Editing a Minibinder Against a Dysgonomonas Cupin Protein

The target is a cupin domain-containing protein from Dysgonomonas.

Target sequence: MDKISSKPFFISNQEPVYTIDKGVTRQFIGYTNDLMTVKVMFEKGAIGYLHKHVHTQSAYIAAGKFEVMINGETKVLIAGDGFLAESNIEHGVVCLESGIIIDTFTPIRKDFYETIKE

Starting minibinder: QDLDEQIERLLRQIRDVARRIRRNRDGKEGRRRLRSELAWLLRTLARLMMWRARRESEDQSSR

The predicted pose of the binder on its target:
């Protein structure tokens, strides 16, 4: 596998913003082959549809309000809260008030990496 | 039109989860999880429909 590595610093107003779905955009904070952290911005009403993936996901709510379902359990989370989606665990989110989720995946989300334009 | 696409995607997920429940292949704990997923999907759909209805009401009241 080729070595993948982002720059060591993320300056939010200088990094590209990628549209990934209605009301959902992403910035890449940092990554290597072993992990990837992204900043995901949601507008009210935007949906992170129910899904799963092999990657373990640790998420932190930086702003806003979200209804989050993890493996059949549902909670409303606000800034300062977070969630863990272990490998292949179904999860989804609904943005109740515009906000930001910081997602870290291990290993790297190669599918996200493939969207980066150079 | 964006709300229509979200509703259709939710309806597809609802049908998929309902089919898995009917197949009854996931055991007791698995079925509980699937029912909770279904409930979440239905609440999400209802929420979208309420936002749609409120938006339509606001448009009419602004005239």
């Amino acid at each position: 596998m080729d070595k993948i590595s982002s720059k060591p610093f993320f300056i939010s107003n200088q990094e590209p913003v990628y549209t990934i779905d209605k009301g959902v955009t992403r910035q890449f904070i940092g990554y290597t082959n072993d992990l990837m952290t992204v900043k995901v911005m949601f507008e009210k009403g935007a949906i992170g549809y129910l899904h799963k993936h092999v990657h373990t996901q640790s998420a932190y709510i930086a702003a806003g309000k979200f209804e989050v379902m993890i493996n059949g359990e549902t909670k409303v989370l606000i800034a300062g809260d977070g969630f863990l989606a272990e490998s292949n665990i179904e999860h989804g989110v609904v943005c109740l008030e515009s906000g930001i989720i910081i997602d870290t995946f291990t290993p790297i989300r190669k599918d996200f990496y493939e969207t980066i334009k150079e | 039109q964006d709300l229509d696409e979200q509703i259709e995607r939710l309806l597809r997920q609802i049908r998929d989860v309902a089919r898995r429940i009917r197949r009854n292949r996931d055991g007791k704990e698995g079925r509980r999880r699937l029912r909770s997923e279904l409930a979440w999907l239905l609440r999400t759909l209802a929420r979208l429909m309420m936002w749609r209805a409120r938006r339509e009401s606001e448009d009419q009241s602004s005239r």

All structures and binding effects described here come from computation, not from measurement.

Q: E37, on the binder's second helix, lies against target L50, M69 and E90. What does E37M do?

A: It is predicted to improve binding and is carried forward. M37 keeps the same neighbors, while binder R20 and R33 gain salt bridges to target E90. Methionine probably suits the nonpolar side chains here and removes the repulsion between two glutamates.

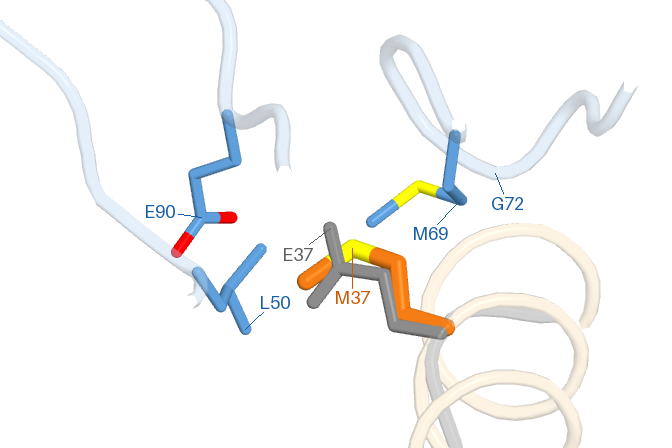
E37M beside target L50, M69, G72 and E90, with the old side chain gray, the new one orange and target residues blue. The close-ups each come from a single predicted structure, whose polar contacts are dashed; the text goes by what most predictions agree on, which may be fewer bonds.

Q: R20, on the binder's first helix, now pairs with target E90. How does R20H fare?

A: Predicted affinity decreases, so R20 stays. H20 makes no lasting contact with the target, likely because histidine is too short and too weakly charged to maintain the salt bridge.

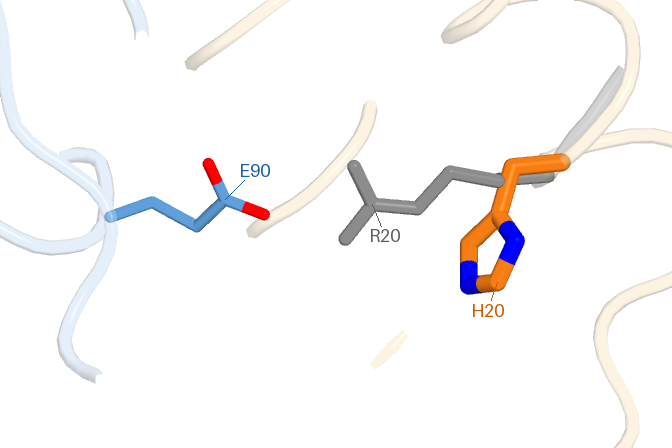
R20H with target E90.

Q: Binder R23, also on the first helix, has no stable partner on the target. What if R23E reverses its charge?

A: Predicted binding is about the same, and the edit is not kept. E23 also stays out of contact, which may explain why its charge matters little.

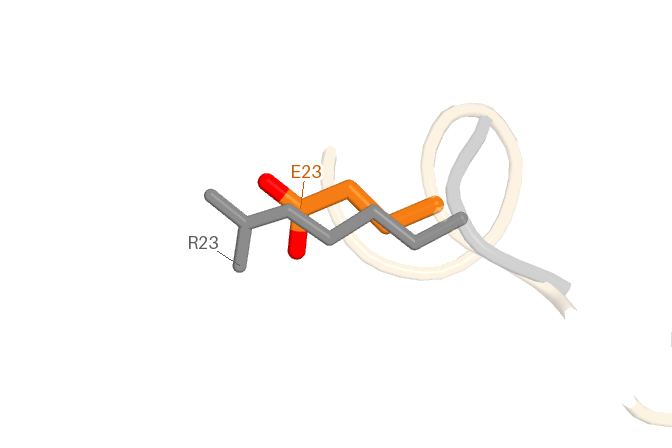
R23E, with no target residue close enough to draw.

Q: Binder Q6 grazes target G45, I47 and Y49, binder R9 pairs with target D21 and rests on Y49, and binder L48 brushes target I47. What comes of Q6I/R9A/L48R?

A: This mutant is computed to be highly unfavorable and is dropped. It cannot be placed reliably on the target, so its contacts are unknown. Removing a salt bridge or putting a charge beside nonpolar target I47 could contribute, but no edit can be singled out.

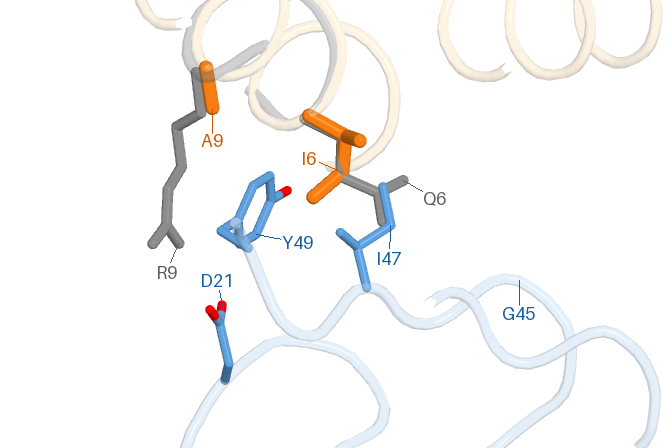
Q6I and R9A laid onto the earlier design's pose, near target D21, G45, I47 and Y49.

Q: What about Q6Y alone, where the binder's first helix skims target G45, I47 and Y49?

A: It is predicted to impair binding and is set aside. Y6 lies against target K22 and Y49 and hydrogen bonds to the K22 backbone. These added contacts do not explain the decline.

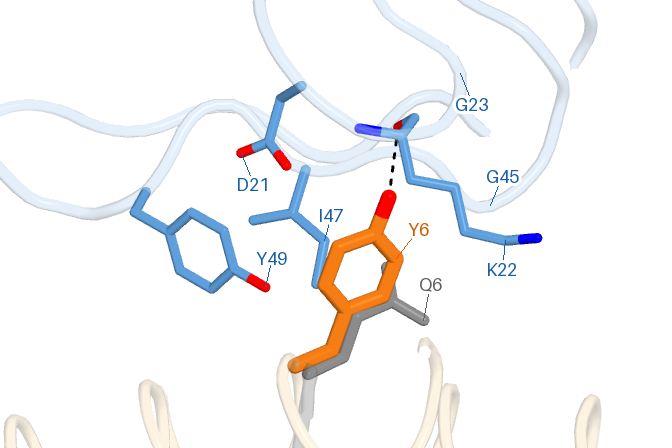
Q6Y among target D21, K22, G23, G45, I47 and Y49.

Q: Binder L10 touches target Y49, binder R33 meets target N71 and pairs with E90, and binder M37 contacts target L50, M69 and E90. How does L10F/R33Q/M37F compare?

A: It is far inferior by the score, so E37M remains the best design so far. F10 adds target I47, F37 adds target N71 and G72, and Q33 hydrogen bonds to target N71. However, the salt bridge from position 33 is gone, and binder T44 loses target I47. The missing charge or the bulk of two rings may be responsible.

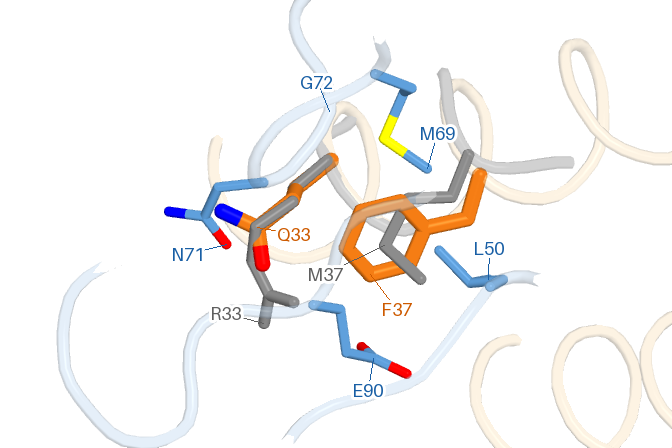
M37F and R33Q with target L50, M69, N71, G72 and E90.

Q: Binder Q6 lightly meets target G45, I47 and Y49, binder L10 rests on target Y49, and binder S36 sits against target G72. What follows from Q6M/L10V/S36G?

A: Predicted affinity increases, and all three edits join E37M in the best design so far. M6 settles against target I47, V10 retains target Y49, and G36 only grazes target G72. Binder W40 also gains contact with target L50. A flexible nonpolar methionine and two smaller side chains may let the helices seat better, though their separate contributions are unknown.

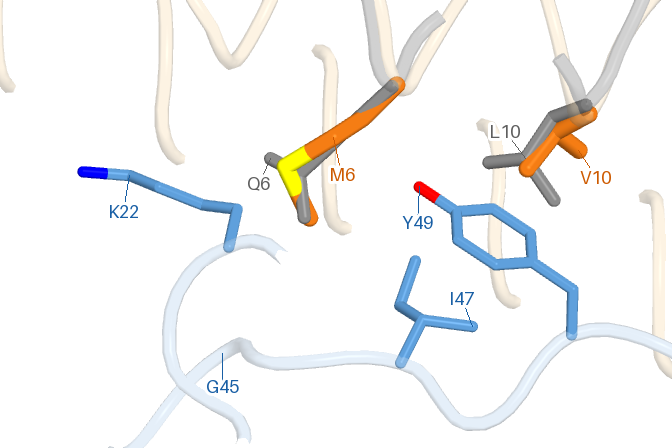
Q6M and L10V with target K22, G45, I47 and Y49.

Q: Binder R31, on the second helix, makes no sustained target contact. What is the effect of R31V?

A: The edit is computed to be roughly neutral and is not adopted. V31 finds no partner either, consistent with a position outside the interface.

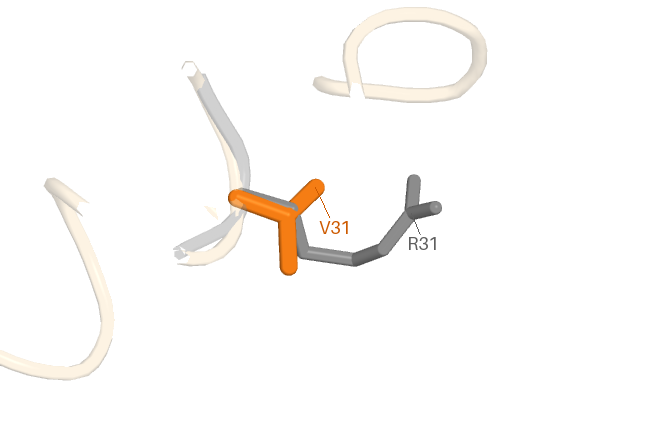
R31V, with no target residue near enough to show.

Q: Binder R9 pairs with target D21 and, like binder V10, touches target Y49. Binder R47 pairs with target E67 and leans on L96. What happens with R9Q/V10L/R47Y?

A: Predicted affinity hardly changes, and the mutant is left behind. Q9 keeps only target Y49, while L10 touches target I47 and Y49. Y47 hydrogen bonds to target E67 and contacts V94 and L96. Binder W51 gains target K44, V94 and L96, but binder W40 loses target V94 and its hydrogen bond to E67. The gains and losses may cancel.

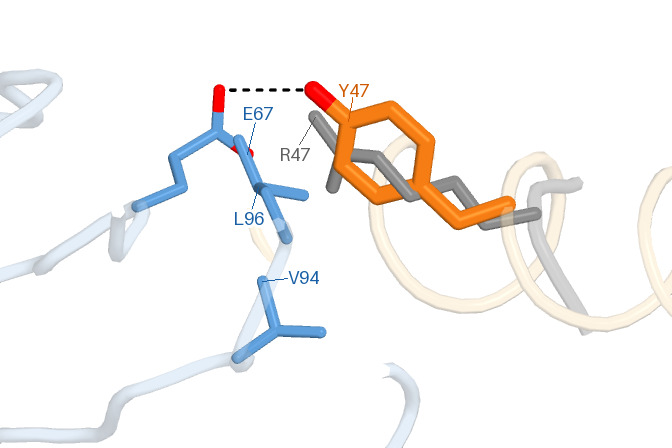
R47Y with target E67, V94 and L96.

Q: How does R9Q do by itself, replacing the arginine that contacts target D21 and Y49?

A: It scores about level with the best design so far, which is retained. Q9 gives up the salt bridge but stays against target Y49, suggesting that pairing with target D21 adds little.

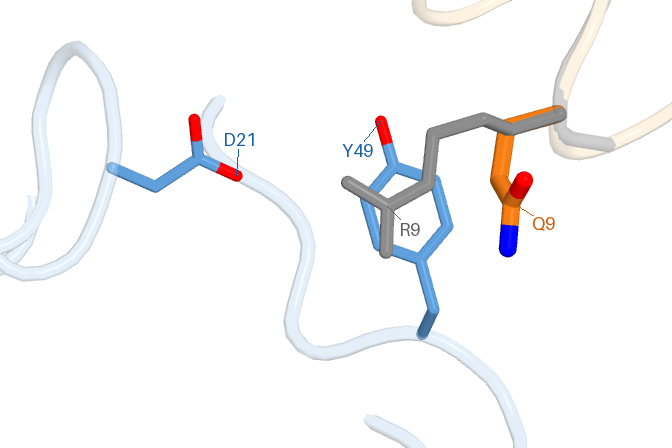
R9Q with target D21 and Y49.

Q: Binder Q13, on the first helix, touches target L50 and hydrogen bonds to its backbone. What does Q13M change?

A: Predicted binding holds steady, and Q13 stays. Methionine cannot donate that hydrogen bond and contacts target Y49 instead, while binder W40 loses target L50. The new nonpolar contact may offset these losses.

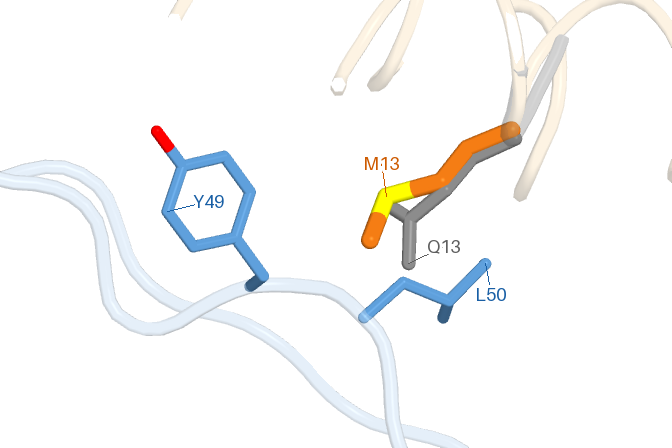
Q13M with target Y49 and L50.

Q: Binder R9 bridges to target D21 and lies along Y49. What if R9K substitutes another positive side chain?

A: There is no clear change in predicted affinity, and the edit is not taken up. K9 keeps target Y49 but forms no salt bridge, again suggesting that this one is dispensable.

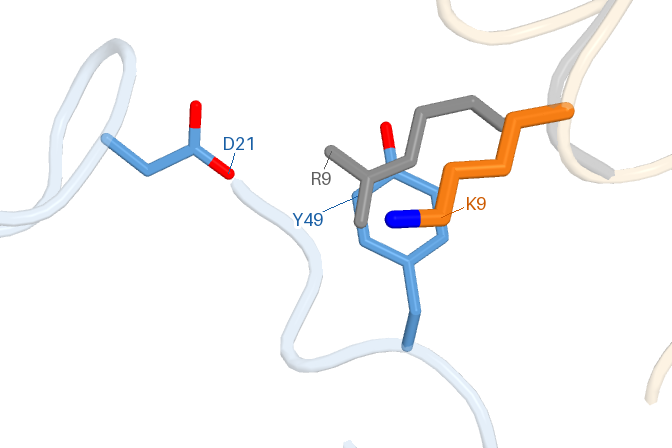
R9K with target D21 and Y49.

Q: Binder Q13 bonds to the target L50 backbone, and binder G36 brushes target G72. Binder W40 spans target L50, E67, M69, G92, V93 and V94, with a hydrogen bond to E67. How does Q13L/G36H/W40K fare?

A: It is predicted to diminish binding greatly and is discarded. No dependable bound arrangement emerges. Trading a broad aromatic ring for a charged chain over a largely nonpolar patch is a plausible cause, although the other two edits may share the blame.

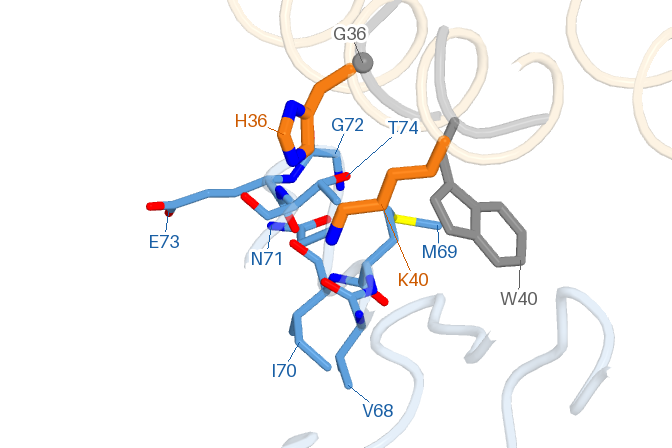
W40K and G36H laid onto the earlier design's pose, beside target residues V68 through T74.

Q: Binder Q13 bonds to the target L50 backbone, binder R47 pairs with target E67 and touches L96, and binder L48 rests on target I47. What about Q13N/R47Q/L48N?

A: Predicted affinity decreases sharply, and none of the edits is kept. N13 touches target L50 without the hydrogen bond, Q47 only skims target E67, V94 and L96, and N48 remains on target I47. Binder M6 adds target Y49, binder M37 trades target L50 for N71, and binder W40 loses its hydrogen bond to target E67. A looser hold on E67 and a polar amide against target I47 may both be costly.

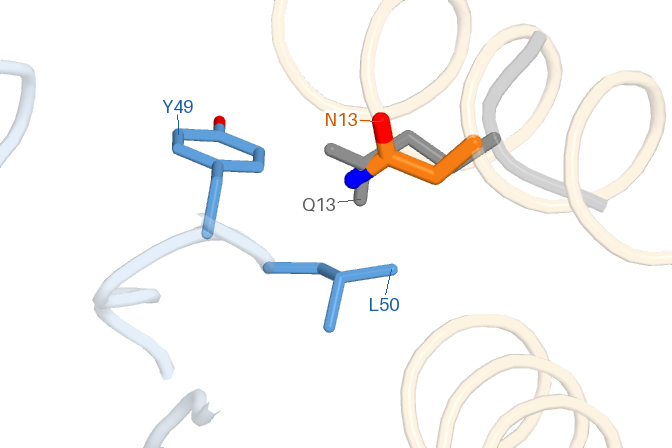
Q13N with target Y49 and L50.

Q: On the second helix, binder R33 contacts target N71 and E90, binder G36 grazes target G72, and binder R47 contacts target E67 and L96. What results from R33D/G36I/R47M?

A: The combination is computed to be strongly unfavorable and is not carried forward. Its position on the target is uncertain. Possible causes include removing two salt bridges, placing an acid near target E90 and crowding target G72 with a branched side chain.

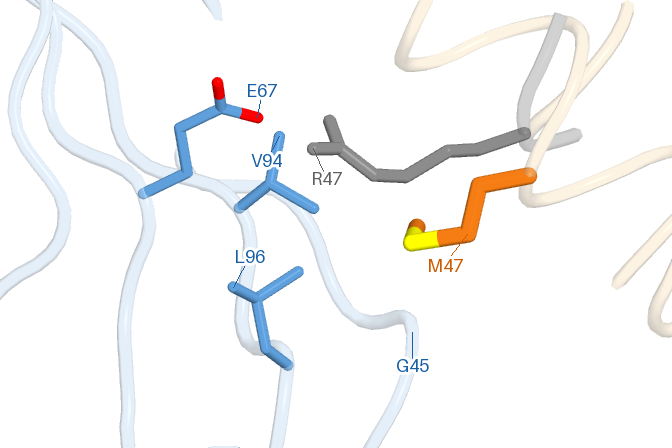
R47M with target G45, E67, V94 and L96.

Q: On the first helix, binder R9 and V10 touch target Y49, while binder R9 and R20 pair with target D21 and E90, respectively. What does R9M/V10K/R20G do?

A: It is predicted to impair binding severely and is rejected. The model gives no trustworthy placement. Losing R20 was already unfavorable in R20H, and here a helix-loosening glycine and a charge at nonpolar position 10 could add to the cost.

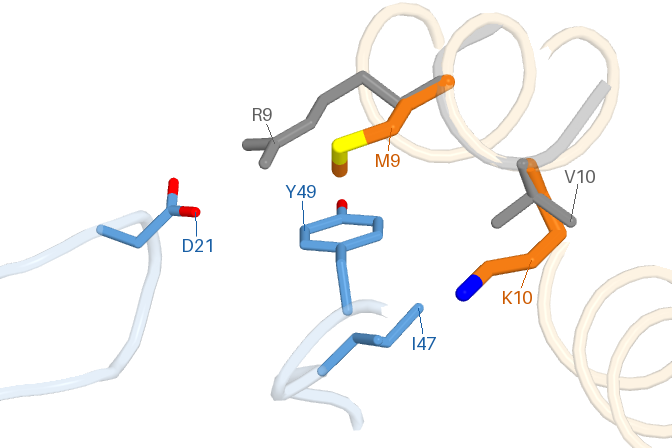
R9M and V10K laid onto the earlier design's pose, near target D21, I47 and Y49.

Q: Binder D2, at the start of the first helix, forms a salt bridge with target K22. How does D2N compare?

A: The score is essentially unchanged, so D2 remains. N2 still touches target K22 without the charge pairing, which therefore seems to contribute little.

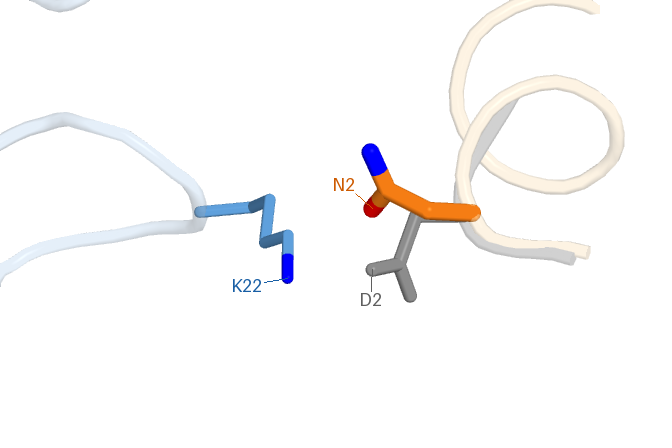
D2N with target K22.

Q: Binder V17, on the first helix, just reaches target L50. What happens with V17W?

A: The mutant is inferior by the score and is not kept. W17 contacts target L50 and E90, and binder R33 gains a hydrogen bond to target N71, but binder M37 loses target L50. The large ring may displace a more useful contact.

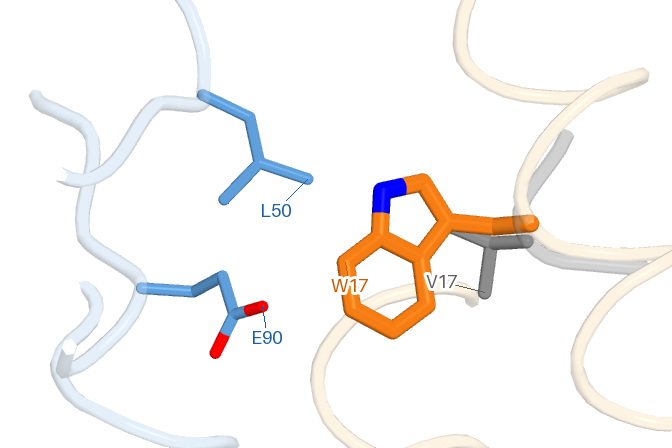
V17W with target L50 and E90.

The best design overall carries Q6M/L10V/S36G/E37M. It is predicted to bind far better than the starting design, and its interface is modelled with confidence.

Final sequence: QDLDEMIERVLRQIRDVARRIRRNRDGKEGRRRLRGMLAWLLRTLARLMMWRARRESEDQSSR

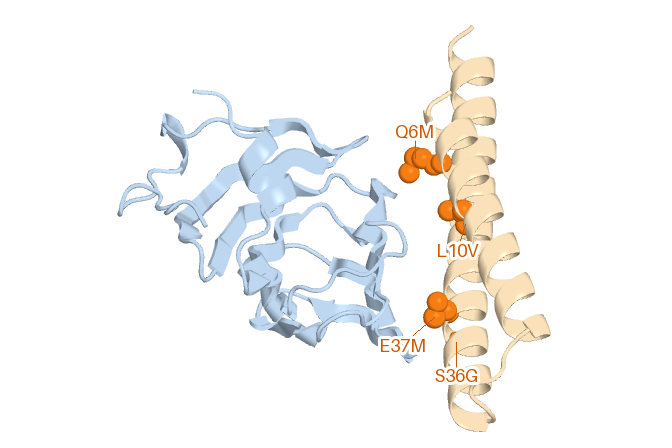
The whole final complex, with the target pale blue, the binder pale orange and side chains that differ from the start as orange spheres.

The predictions favor a nonpolar center flanked by positive charges. Binder M37 and W40 cover the patch around target L50 and M69, and methionine in place of glutamate at 37 is the only gain traced to a single edit. Binder M6, T44 and L48 cover target I47, and binder V10 meets target Y49, although M6, V10 and G36 are favored only as a set. Binder R20 and R33 pair with target E90, and binder R43 and R47 with target E67. Of these arginines, only R20 is tested alone, and the case for W40 also rests on its contacts and a combined mutant.

Binder positions 2, 9, 13, 23 and 31 tolerate the single edits tried. The predictions argue against an acid at 37, histidine at 20 and large aromatic rings at 6 or 17, even when these add contacts. Less directly, they discourage bulk at 36, charged or polar replacements at 10, 40 and 48, and giving up the bonds to target E67.